# Reshaping a nanobody against SufU

The nanobody in this study covered a largely helical, glutamate-rich surface of SufU, a sulfur transfer protein of Fe-S cluster assembly from Microbacteriaceae. All structures and effects on binding here are a computer model's plausible estimates, and none was measured.

Target sequence: MSHELDDLYQQLILEHSRRPMGKGELDAPEGSITASHHEYNPSCGDELTLSIAANPETGELTDLKWEGQGCSISMASASILSQLFKEEGGFTLEEAETRIAAFREMIQSRGTIEPDEDLLGDAVALRGVSQFVMRVKCAMLGWVALEADLRHVRAALVRE

Starting nanobody: QVQLVESGGGLVQAGGSLRLSCAASGSFFIYARMGWYRQAPGKQRELVAAITPLGWTEYADSVKGRFTISRDNAKNTVYLQMNSLKPGDTAVYYCNLRLDLRRGARNYWGQGTQVTVSS

Structure prediction before any mutation:
């Protein structure tokens, strides 16, 4: 990866950490399934809570919000996830699962996986984090919280 | 660019069991919804079971409790364990890989494997 591309990715990460997307309170229409999950990284003290609203009949996610504090990596990663959500106009449950799986593969690859920009958008900028074991957990906080929220939504949809 | 190869079909007596396997080539398996569909002569292809990237499963009512779908991401392989087979389960079984993206869904299909259940 060229020095110019690395500089672009670092600038993108810093912009997201300074002006985070999706940080705030969930907008859940009446009747929505809601889920919220708190993640904490004991190694660095980073933490966040990510919340979703889903259509009660289909499980399609209609809003995604988070609150938290921590290093630029954890905050930028949550912001980039929110940007992807907004750009896609929301997620189906399967779309969200696909993107979590793709991000996890990239971030756990130690730099050996060429990330799919169609799946991950600006999250590809976090590829370099995969080479730093201690920062992988920071990058994963929002995505792990989303995964836990998806399990709650799916369990709620099965209840008849 | 994705190839799906089914195996494990065959002839079995009613009440018996078979395990179908589908090996996927290419880089999309772990991101994909994997599914088994079946088609009997003169009928439309129908969903039998599906498993999402994070492991959630869905089953046709006719197979609930008898069939189990599972995936092994390390081997890029999805399985269908079929127990208590009935003559009505006779069909060609197809493996499906689906990426459900708003920009466009991608579907890939295997060639199929025959399952025949004799009474």
């Amino acid at each position: 990866m060229s020095h110019e591309l690395d500089d672009l990715y670092q600038q993108l990460i810093l912009e997201h950490s300074r002006r985070p997307m999706g940080k705030g309170e969930l907008d859940a229409p009446e009747g929505s399934i809601t889920a919220s999950h708190h993640e904490y990284n004991p190694s660095c003290g980073d933490e966040l809570t990510l919340s979703i609203a889903a259509n009660p009949e289909t499980g399609e996610l209609t809003d995604l919000k988070w609150e938290g504090q921590g290093c630029s990596i954890s905050m930028a990663s949550a912001s980039i996830l929110s940007q992807l959500f907004k750009e896609e106009g929301g997620f189906t449950l399967e779309e969200a699962e696909t993107r979590i799986a793709a991000f996890r593969e990239m971030i756990q690859s130690r730099g050996t996986i060429e990330p799919d920009e169609d799946l991950l958008g600006d999250a590809v900028a976090l590829r370099g984090v995969s080479q730093f074991v201690m920062r992988v957990k920071c990058a994963m906080l929002g995505w792990v919280a989303l995964e836990a929220d998806l399990r709650h939504v799916r369990a709620a949809l099965v209840r008849e | 660019q994705v190839q799906l190869v089914e195996s494990g079909g065959g002839l079995v007596q009613a009440g018996g069991s078979l395990r179908l396997s589908c090996a996927a080539s290419g880089s999309f398996f772990i991101y994909a919804r994997m599914g088994w569909y079946r088609q009997a002569p003169g009928k439309q292809r129908e969903l039998v079971a599906a498993i999402t990237p994070l492991g959630w499963t869905e089953y046709a009512d006719s197979v609930k409790g008898r069939f189990t779908i599972s995936r092994d991401n390390a081997k890029n392989t999805v399985y269908l364990q079929m127990n208590s087979l009935k003559p009505g389960d006779t069909a060609v079984y197809y493996c499906n890989l689906r990426l459900d993206l708003r920009r466009g869904a991608r579907n890939y299909w295997g060639q199929g494997t025959q399952v025949t259940v004799s009474s």

Numbering runs sequentially along each chain, without an antibody scheme, and residues belong to the binder unless assigned to the target. At the start, CDR1 lay along the target helix from E94 to E105, CDR2 met target E97 and the helix bearing E147 and R154, and CDR3 reached target E88, D118 and L119.

## CDR3 and the acidic patch

The first mutant carried R102L, replacing an arginine that rested against target E88. With this substitution, predicted binding stayed about the same, and the starting design was kept. The leucine touched target L84, E88, D118 and L119 and made a backbone hydrogen bond with D118. Meanwhile, Y31 lost its hydrogen bond to target E105, so gains and losses may have cancelled.

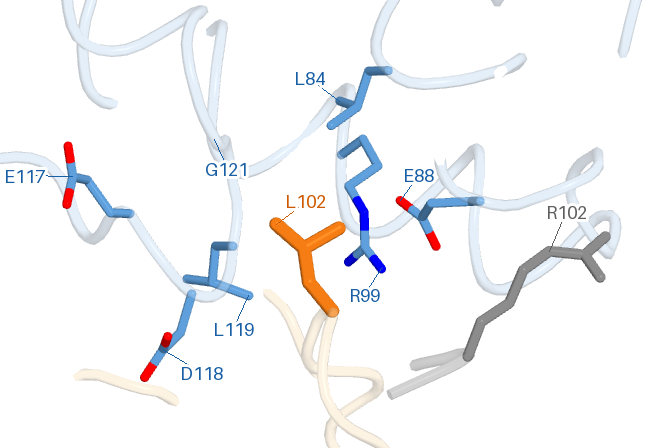
R102L near target L84, E88, D118 and L119, with the old binder laid onto the new pose (old side chain gray, new orange, target blue). These views use one predicted model apiece and draw its polar contacts as dashes; a bond that most other predictions lack is treated as absent in the text.

Next came L99V, D100P and L101N. L99 had grazed target T98, D100 sat near the like charges of target E94 and E95, and L101 lay against target L119. The mutant's predicted affinity came out far ahead of the start, making it the best design so far.

V99 now touched target L119, P100 nestled against target E94, E95 and T98, and N101 hydrogen-bonded to target D118 while keeping contact with L119. Nearby, R102 formed salt bridges with target E60 and E95, and R103 paired with target E88. Removing a carboxylate from an acidic patch plausibly relieved repulsion, and proline may have stiffened the loop, although the gain cannot be assigned to one substitution.

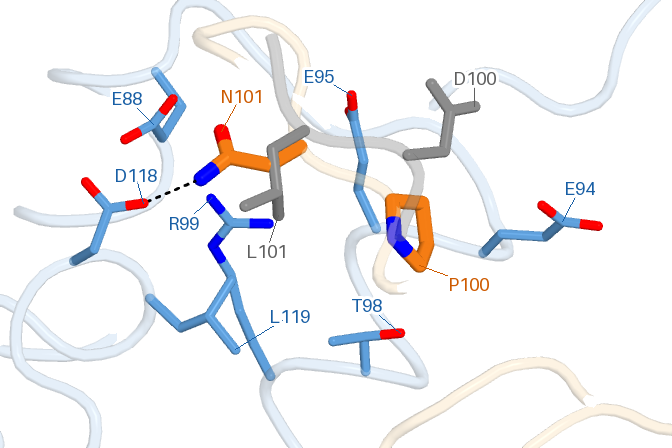
D100P and L101N beside target E94, E95, T98, D118 and L119.

On this new background, R102F replaced the arginine that bridged target E60 and E95 and hydrogen-bonded to the backbone of target G89. The mutant was predicted to rank far below the best design so far. It could not be placed reliably on the target, so its contacts are unknown. Arginine had been replaceable by leucine before those salt bridges formed, which suggests that its value depended on the surrounding loop, though phenylalanine's bulk may also have mattered.

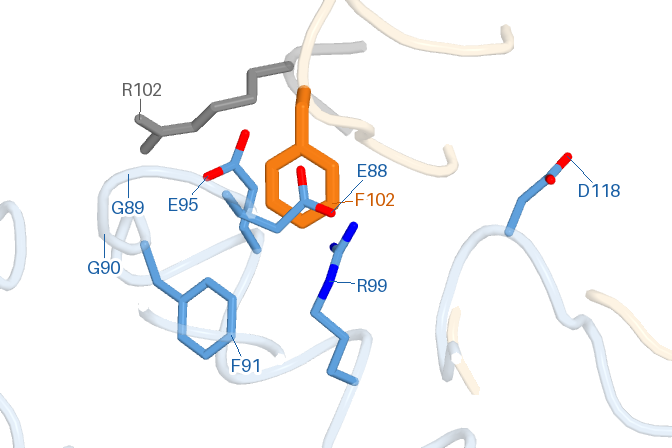
R102F with target E88, G89, F91 and E95.

## Along the central helix and its flanks

I30A, P53N and P100L changed an isoleucine lying on target E105, a proline brushing target E97, T98 and A101, and the proline against target E94, E95 and T98. Modelled recognition of the target was far poorer, and no dependable binding arrangement emerged. Exchanging both prolines may have loosened CDR2 and CDR3 together.

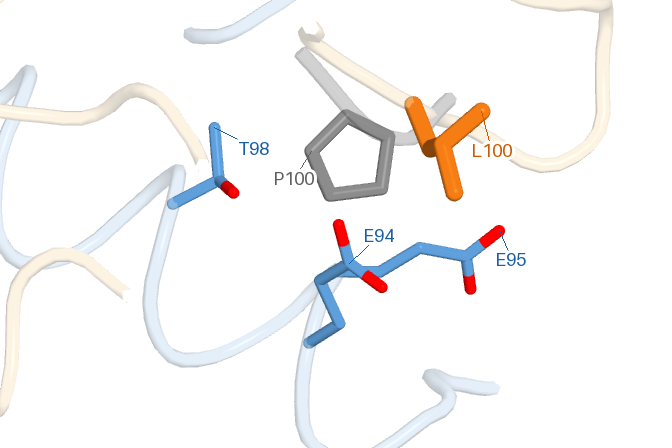
P100L beside target E94, E95 and T98.

R33K, R103K and R106N altered arginines that formed salt bridges with target E94, E88 and D116, respectively. With these applied, binding was expected to be greatly reduced. K33 only skimmed target E94, and neither K103 nor N106 held a lasting contact. Lysine preserves positive charge, so arginine's longer reach and broad hydrogen-bonding group may have mattered as well.

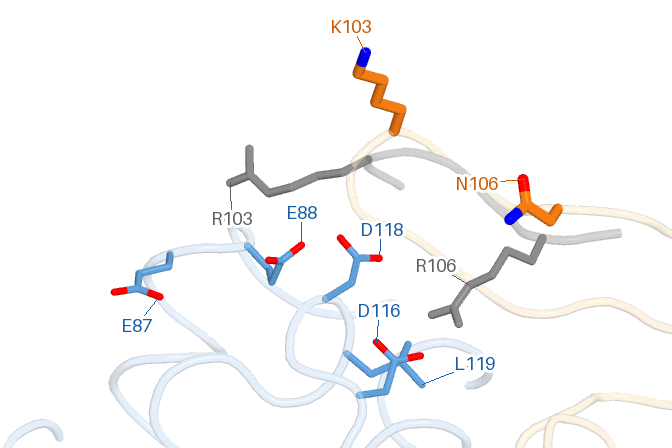
R103K and R106N with target E88, D116 and D118.

T52Y, P53H and R98Y followed. T52 had hydrogen-bonded to target E97, P53 lightly touched the same helix, and R98 formed a salt bridge with target E94. Set against the best design so far, computed affinity fell far behind. The complex was too uncertain to show why, although adjacent aromatic rings might have crowded CDR2 against the helix.

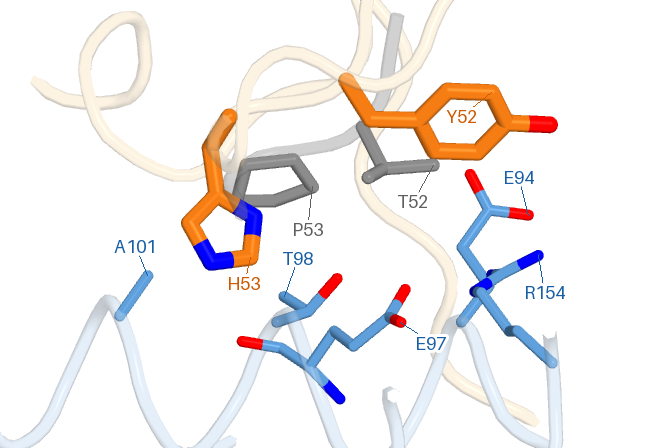
P53H and T52Y near target E94, E97, T98 and A101.

Another mutant combined Y31S, T52K and L54V. Y31 had spread across target T98, A101, A102, D116 and L119, hydrogen-bonding to D116 and, through its backbone, to T98. T52 and the backbone of L54 bonded to target E97, and L54 also touched target E147. This mutant was predicted to be a far weaker binder than the best design so far, and its placement was unresolved. Serine cannot cover the surface that a tyrosine ring does, which offers one possible explanation.

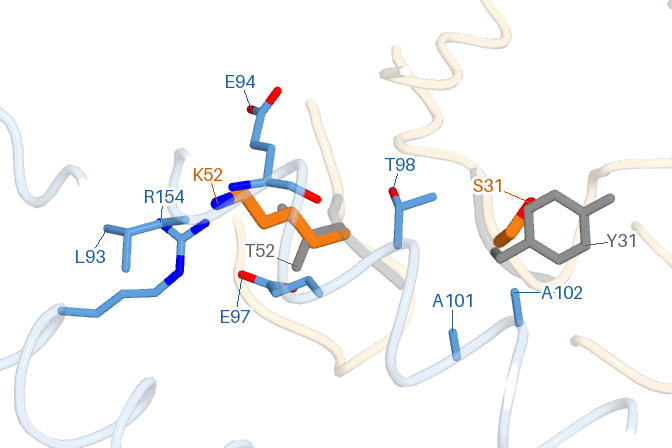
Y31S and T52K laid onto the earlier design's pose, with target E97, T98, A101 and A102.

I30T, Y31N and P100T changed the isoleucine on target E105, the same broadly engaged tyrosine, and the proline over target E94, E95 and T98. Predicted recognition was much poorer. T30 still touched target E105, but N31 kept only the backbone bond to target T98 and contact with A102, while T100 touched only target E95. The salt bridges from R33 to target E94 and from R102 to target E60 also disappeared. Thinner packing along the helix may have unsettled these neighbours.

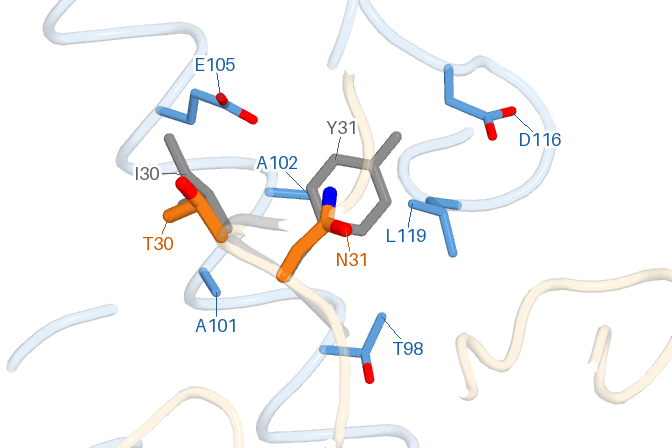
Y31N and I30T with target T98, A102, E105 and D116.

## Around target E88, D116 and D118

R103N alone replaced the arginine that lay against target E88 and paired with its charge. With this substitution, modelled binding dropped sharply. N103 found no stable partner, and R102 no longer packed against target E95. A short, neutral amide probably could neither reach nor attract the glutamate as arginine had.

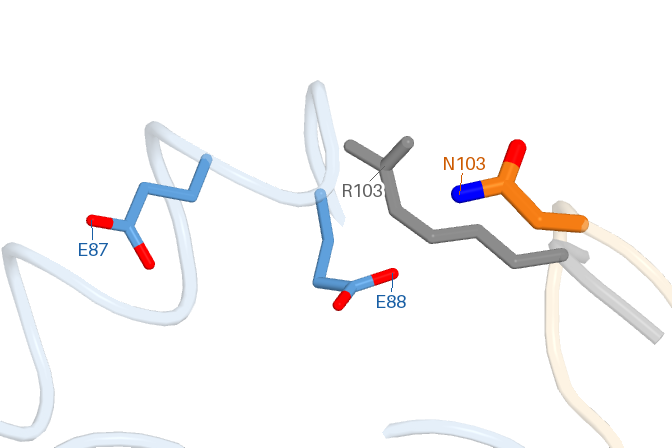
R103N beside target E87 and E88.

Y31F, W56F and N101D altered the tyrosine bonded to target D116, a tryptophan resting on target R154, and the asparagine bonded to target D118. Predicted affinity trailed far behind the best design so far, with no trustworthy geometry to inspect. These substitutions look conservative, yet phenylalanine lacks tyrosine's hydroxyl, and aspartate would bring a negative charge near target D118. Either might have contributed, as might the smaller ring at position 56.

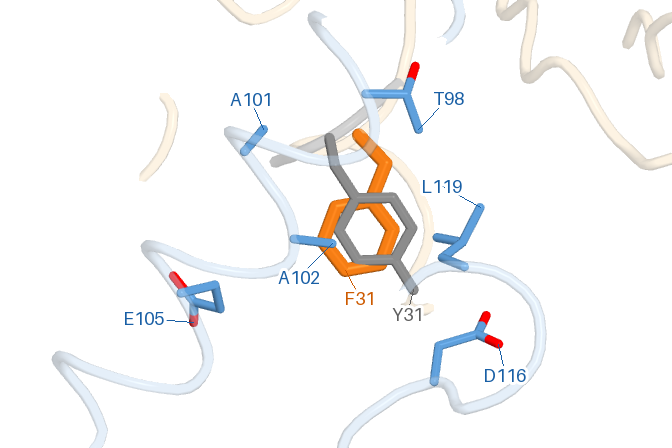
Y31F among target T98, A102, D116 and L119.

N101S changed only the asparagine that bonded to target D118 and touched L119. The mutant ranked far below the best design so far in predicted binding. S101 scarcely reached target D118, R33 lost its salt bridge to target E94, and R102 lost its bridge to target E60. Asparagine may therefore have helped to seat the loop, with effects beyond its own contacts.

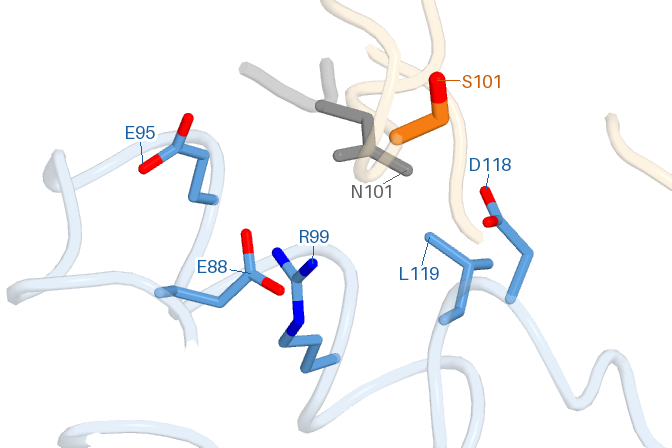
N101S near target R99, D118 and L119.

## The CDR1 and CDR2 edges

F28Y, L54Q and R98L came together. F28 had grazed target D116, L54 lay against target E97 and E147 with a backbone bond to E97, and R98 paired with target E94. Modelled recognition was better, and this mutant became the best design so far.

Q54 kept the leucine's packing while hydrogen-bonding to target E147 and the backbone of target E97. Y28 still only grazed the target, and L98 made no lasting contact. P53 settled onto target A101, whereas the hydrogen bonds from T52 to target E97 and from N101 to target D118 were lost, so neither appeared essential. Glutamine's amide suits a polar, acidic site and is a plausible source of the gain, though it was not tested alone.

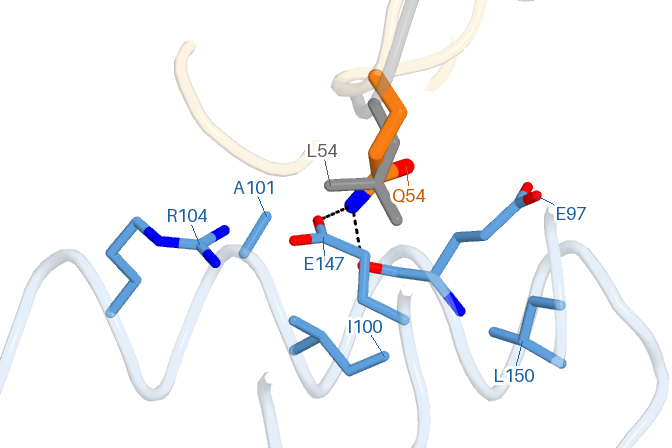
L54Q with target E97, I100 and E147.

I30R then replaced the isoleucine lying against target E105. With it applied, predicted binding was enhanced, and the substitution was carried forward in the best design so far. R30 touched the same glutamate without forming a salt bridge, so the contacts do not explain the gain. General attraction to an acidic surface is one possibility.

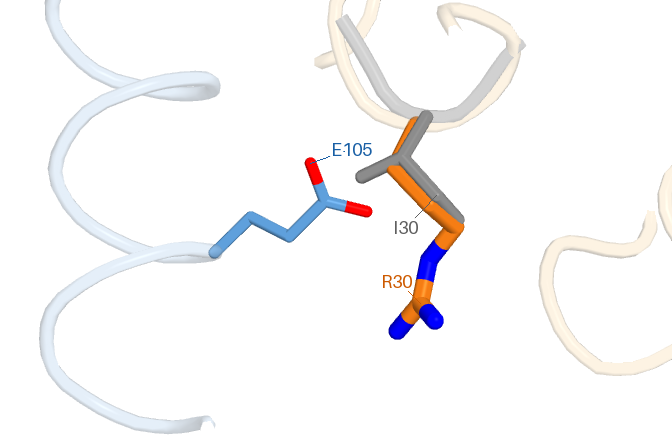
I30R beside target E105.

## The centre of the interface and its surroundings

Y31R, R102K and R106L changed the tyrosine spanning the target helix and D116, the arginine bridging target E60 and E95, and the arginine paired with target D116. Computed affinity came out far behind the best design so far, and the mutant had no reliable position on the target. A positive charge at position 31 apparently could not make up for the combined loss of the ring and the original arginines.

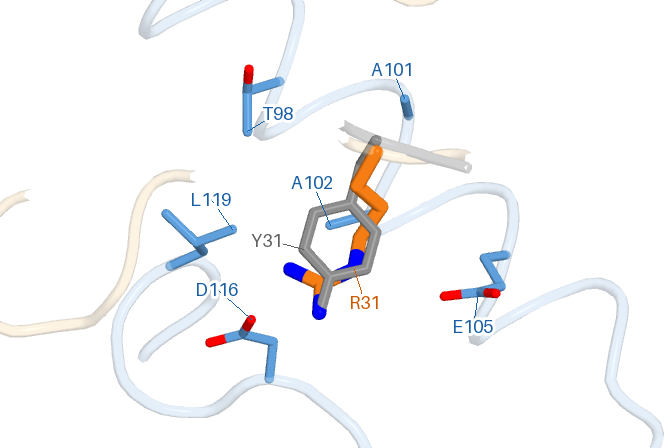
Y31R laid onto the earlier design's pose, with target T98, E105, D116 and L119.

Y31Q, T52L and R106Y replaced that same tyrosine, a threonine now only brushing target E97 and R154, and the arginine paired with target D116. The mutant was expected to rank far below the best design so far as a binder. Q31 touched target A102 and hydrogen-bonded to E105, L52 met target E94 and E97, and Y106 bonded to target D116 while touching L119. These new contacts probably could not repay the loss of the tyrosine's broad packing and the salt bridge.

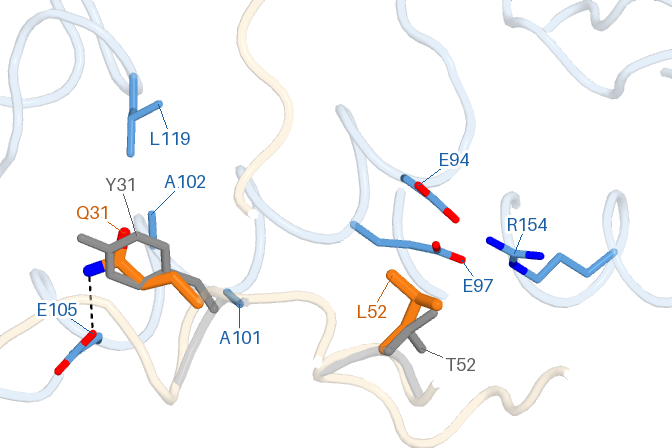
Y31Q and T52L with target E94, E97, A102 and E105.

P100Y exchanged only the proline seated on target E94, E95 and T98. Predicted recognition was far poorer, and the modelled complex was too uncertain to describe. Mutants carrying leucine or threonine here had also fared badly, though with other substitutions present. Together, these results suggest that proline's compact shape and constrained backbone offered more than the mere absence of a negative charge.

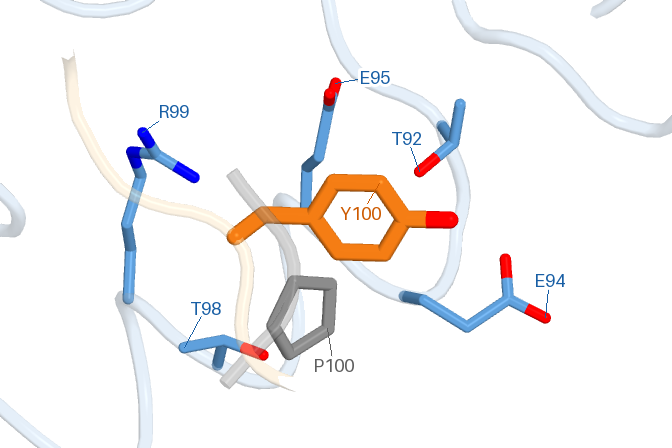
P100Y near target E94, E95 and T98.

Q54L, W56F and N101Y altered the glutamine bonded to target E97 and E147, the tryptophan on target R154, and the asparagine on target L119. With these applied, computed binding was greatly reduced. L54 lacked the hydrogen bond to target E147, F56 touched target E97, R151 and R154, and Y101 bonded to target D116 while lying against D118 and L119. Elsewhere, R30 lost contact with target E105, and Y31 no longer packed against target D116. The lost amide at position 54 and competition between the tyrosines may both have contributed.

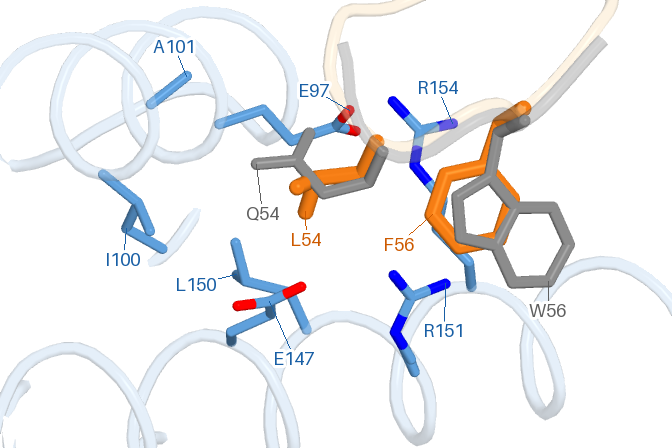
Q54L and W56F with target E97, E147, R151 and R154.

## What this surface wants from a binder

The best design overall carried F28Y, I30R, L54Q, R98L, L99V, D100P and L101N. Its interface was modelled with confidence, and its predicted binding was far better than that of the start.

Final nanobody: QVQLVESGGGLVQAGGSLRLSCAASGSYFRYARMGWYRQAPGKQRELVAAITPQGWTEYADSVKGRFTISRDNAKNTVYLQMNSLKPGDTAVYYCNLLVPNRRGARNYWGQGTQVTVSS

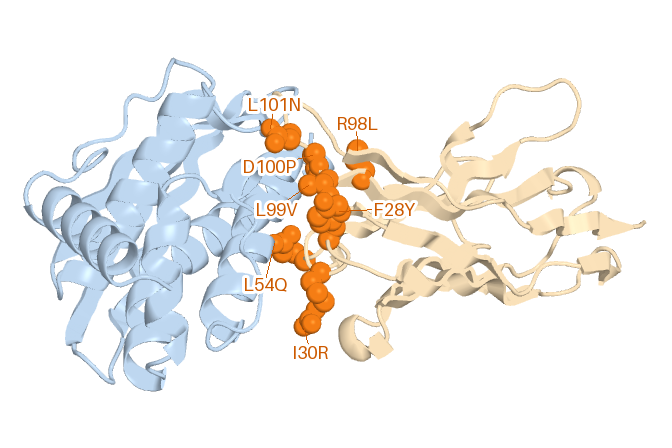
The final complex, with the target pale blue, the binder pale orange and side chains that differ from the start as orange spheres.

The predictions favored a closely packed centre, with tyrosine at binder position 31 across target T98, A101, A102 and L119, and proline at 100 against target E94, E95 and T98. Around that centre, they favored arginines facing carboxylates: R33 at target E94, R102 at target E60 and E95, R103 at target E88, R106 at target D116, and R30 near target E105. Amides suited position 101, beside target D118 and L119, and probably position 54, beside target E147. The evidence was most direct at positions 30 and 100 to 103, where substitutions were tested singly.

The predictions disfavored shortening N101, replacing P100, or putting neutral residues in place of the salt-bridging R102 and R103. Combined substitutions also argued, less directly, against replacing Y31, treating lysine as equivalent to arginine, or placing acidic side chains at positions 100 and 101, where they would face the target's own negative charge.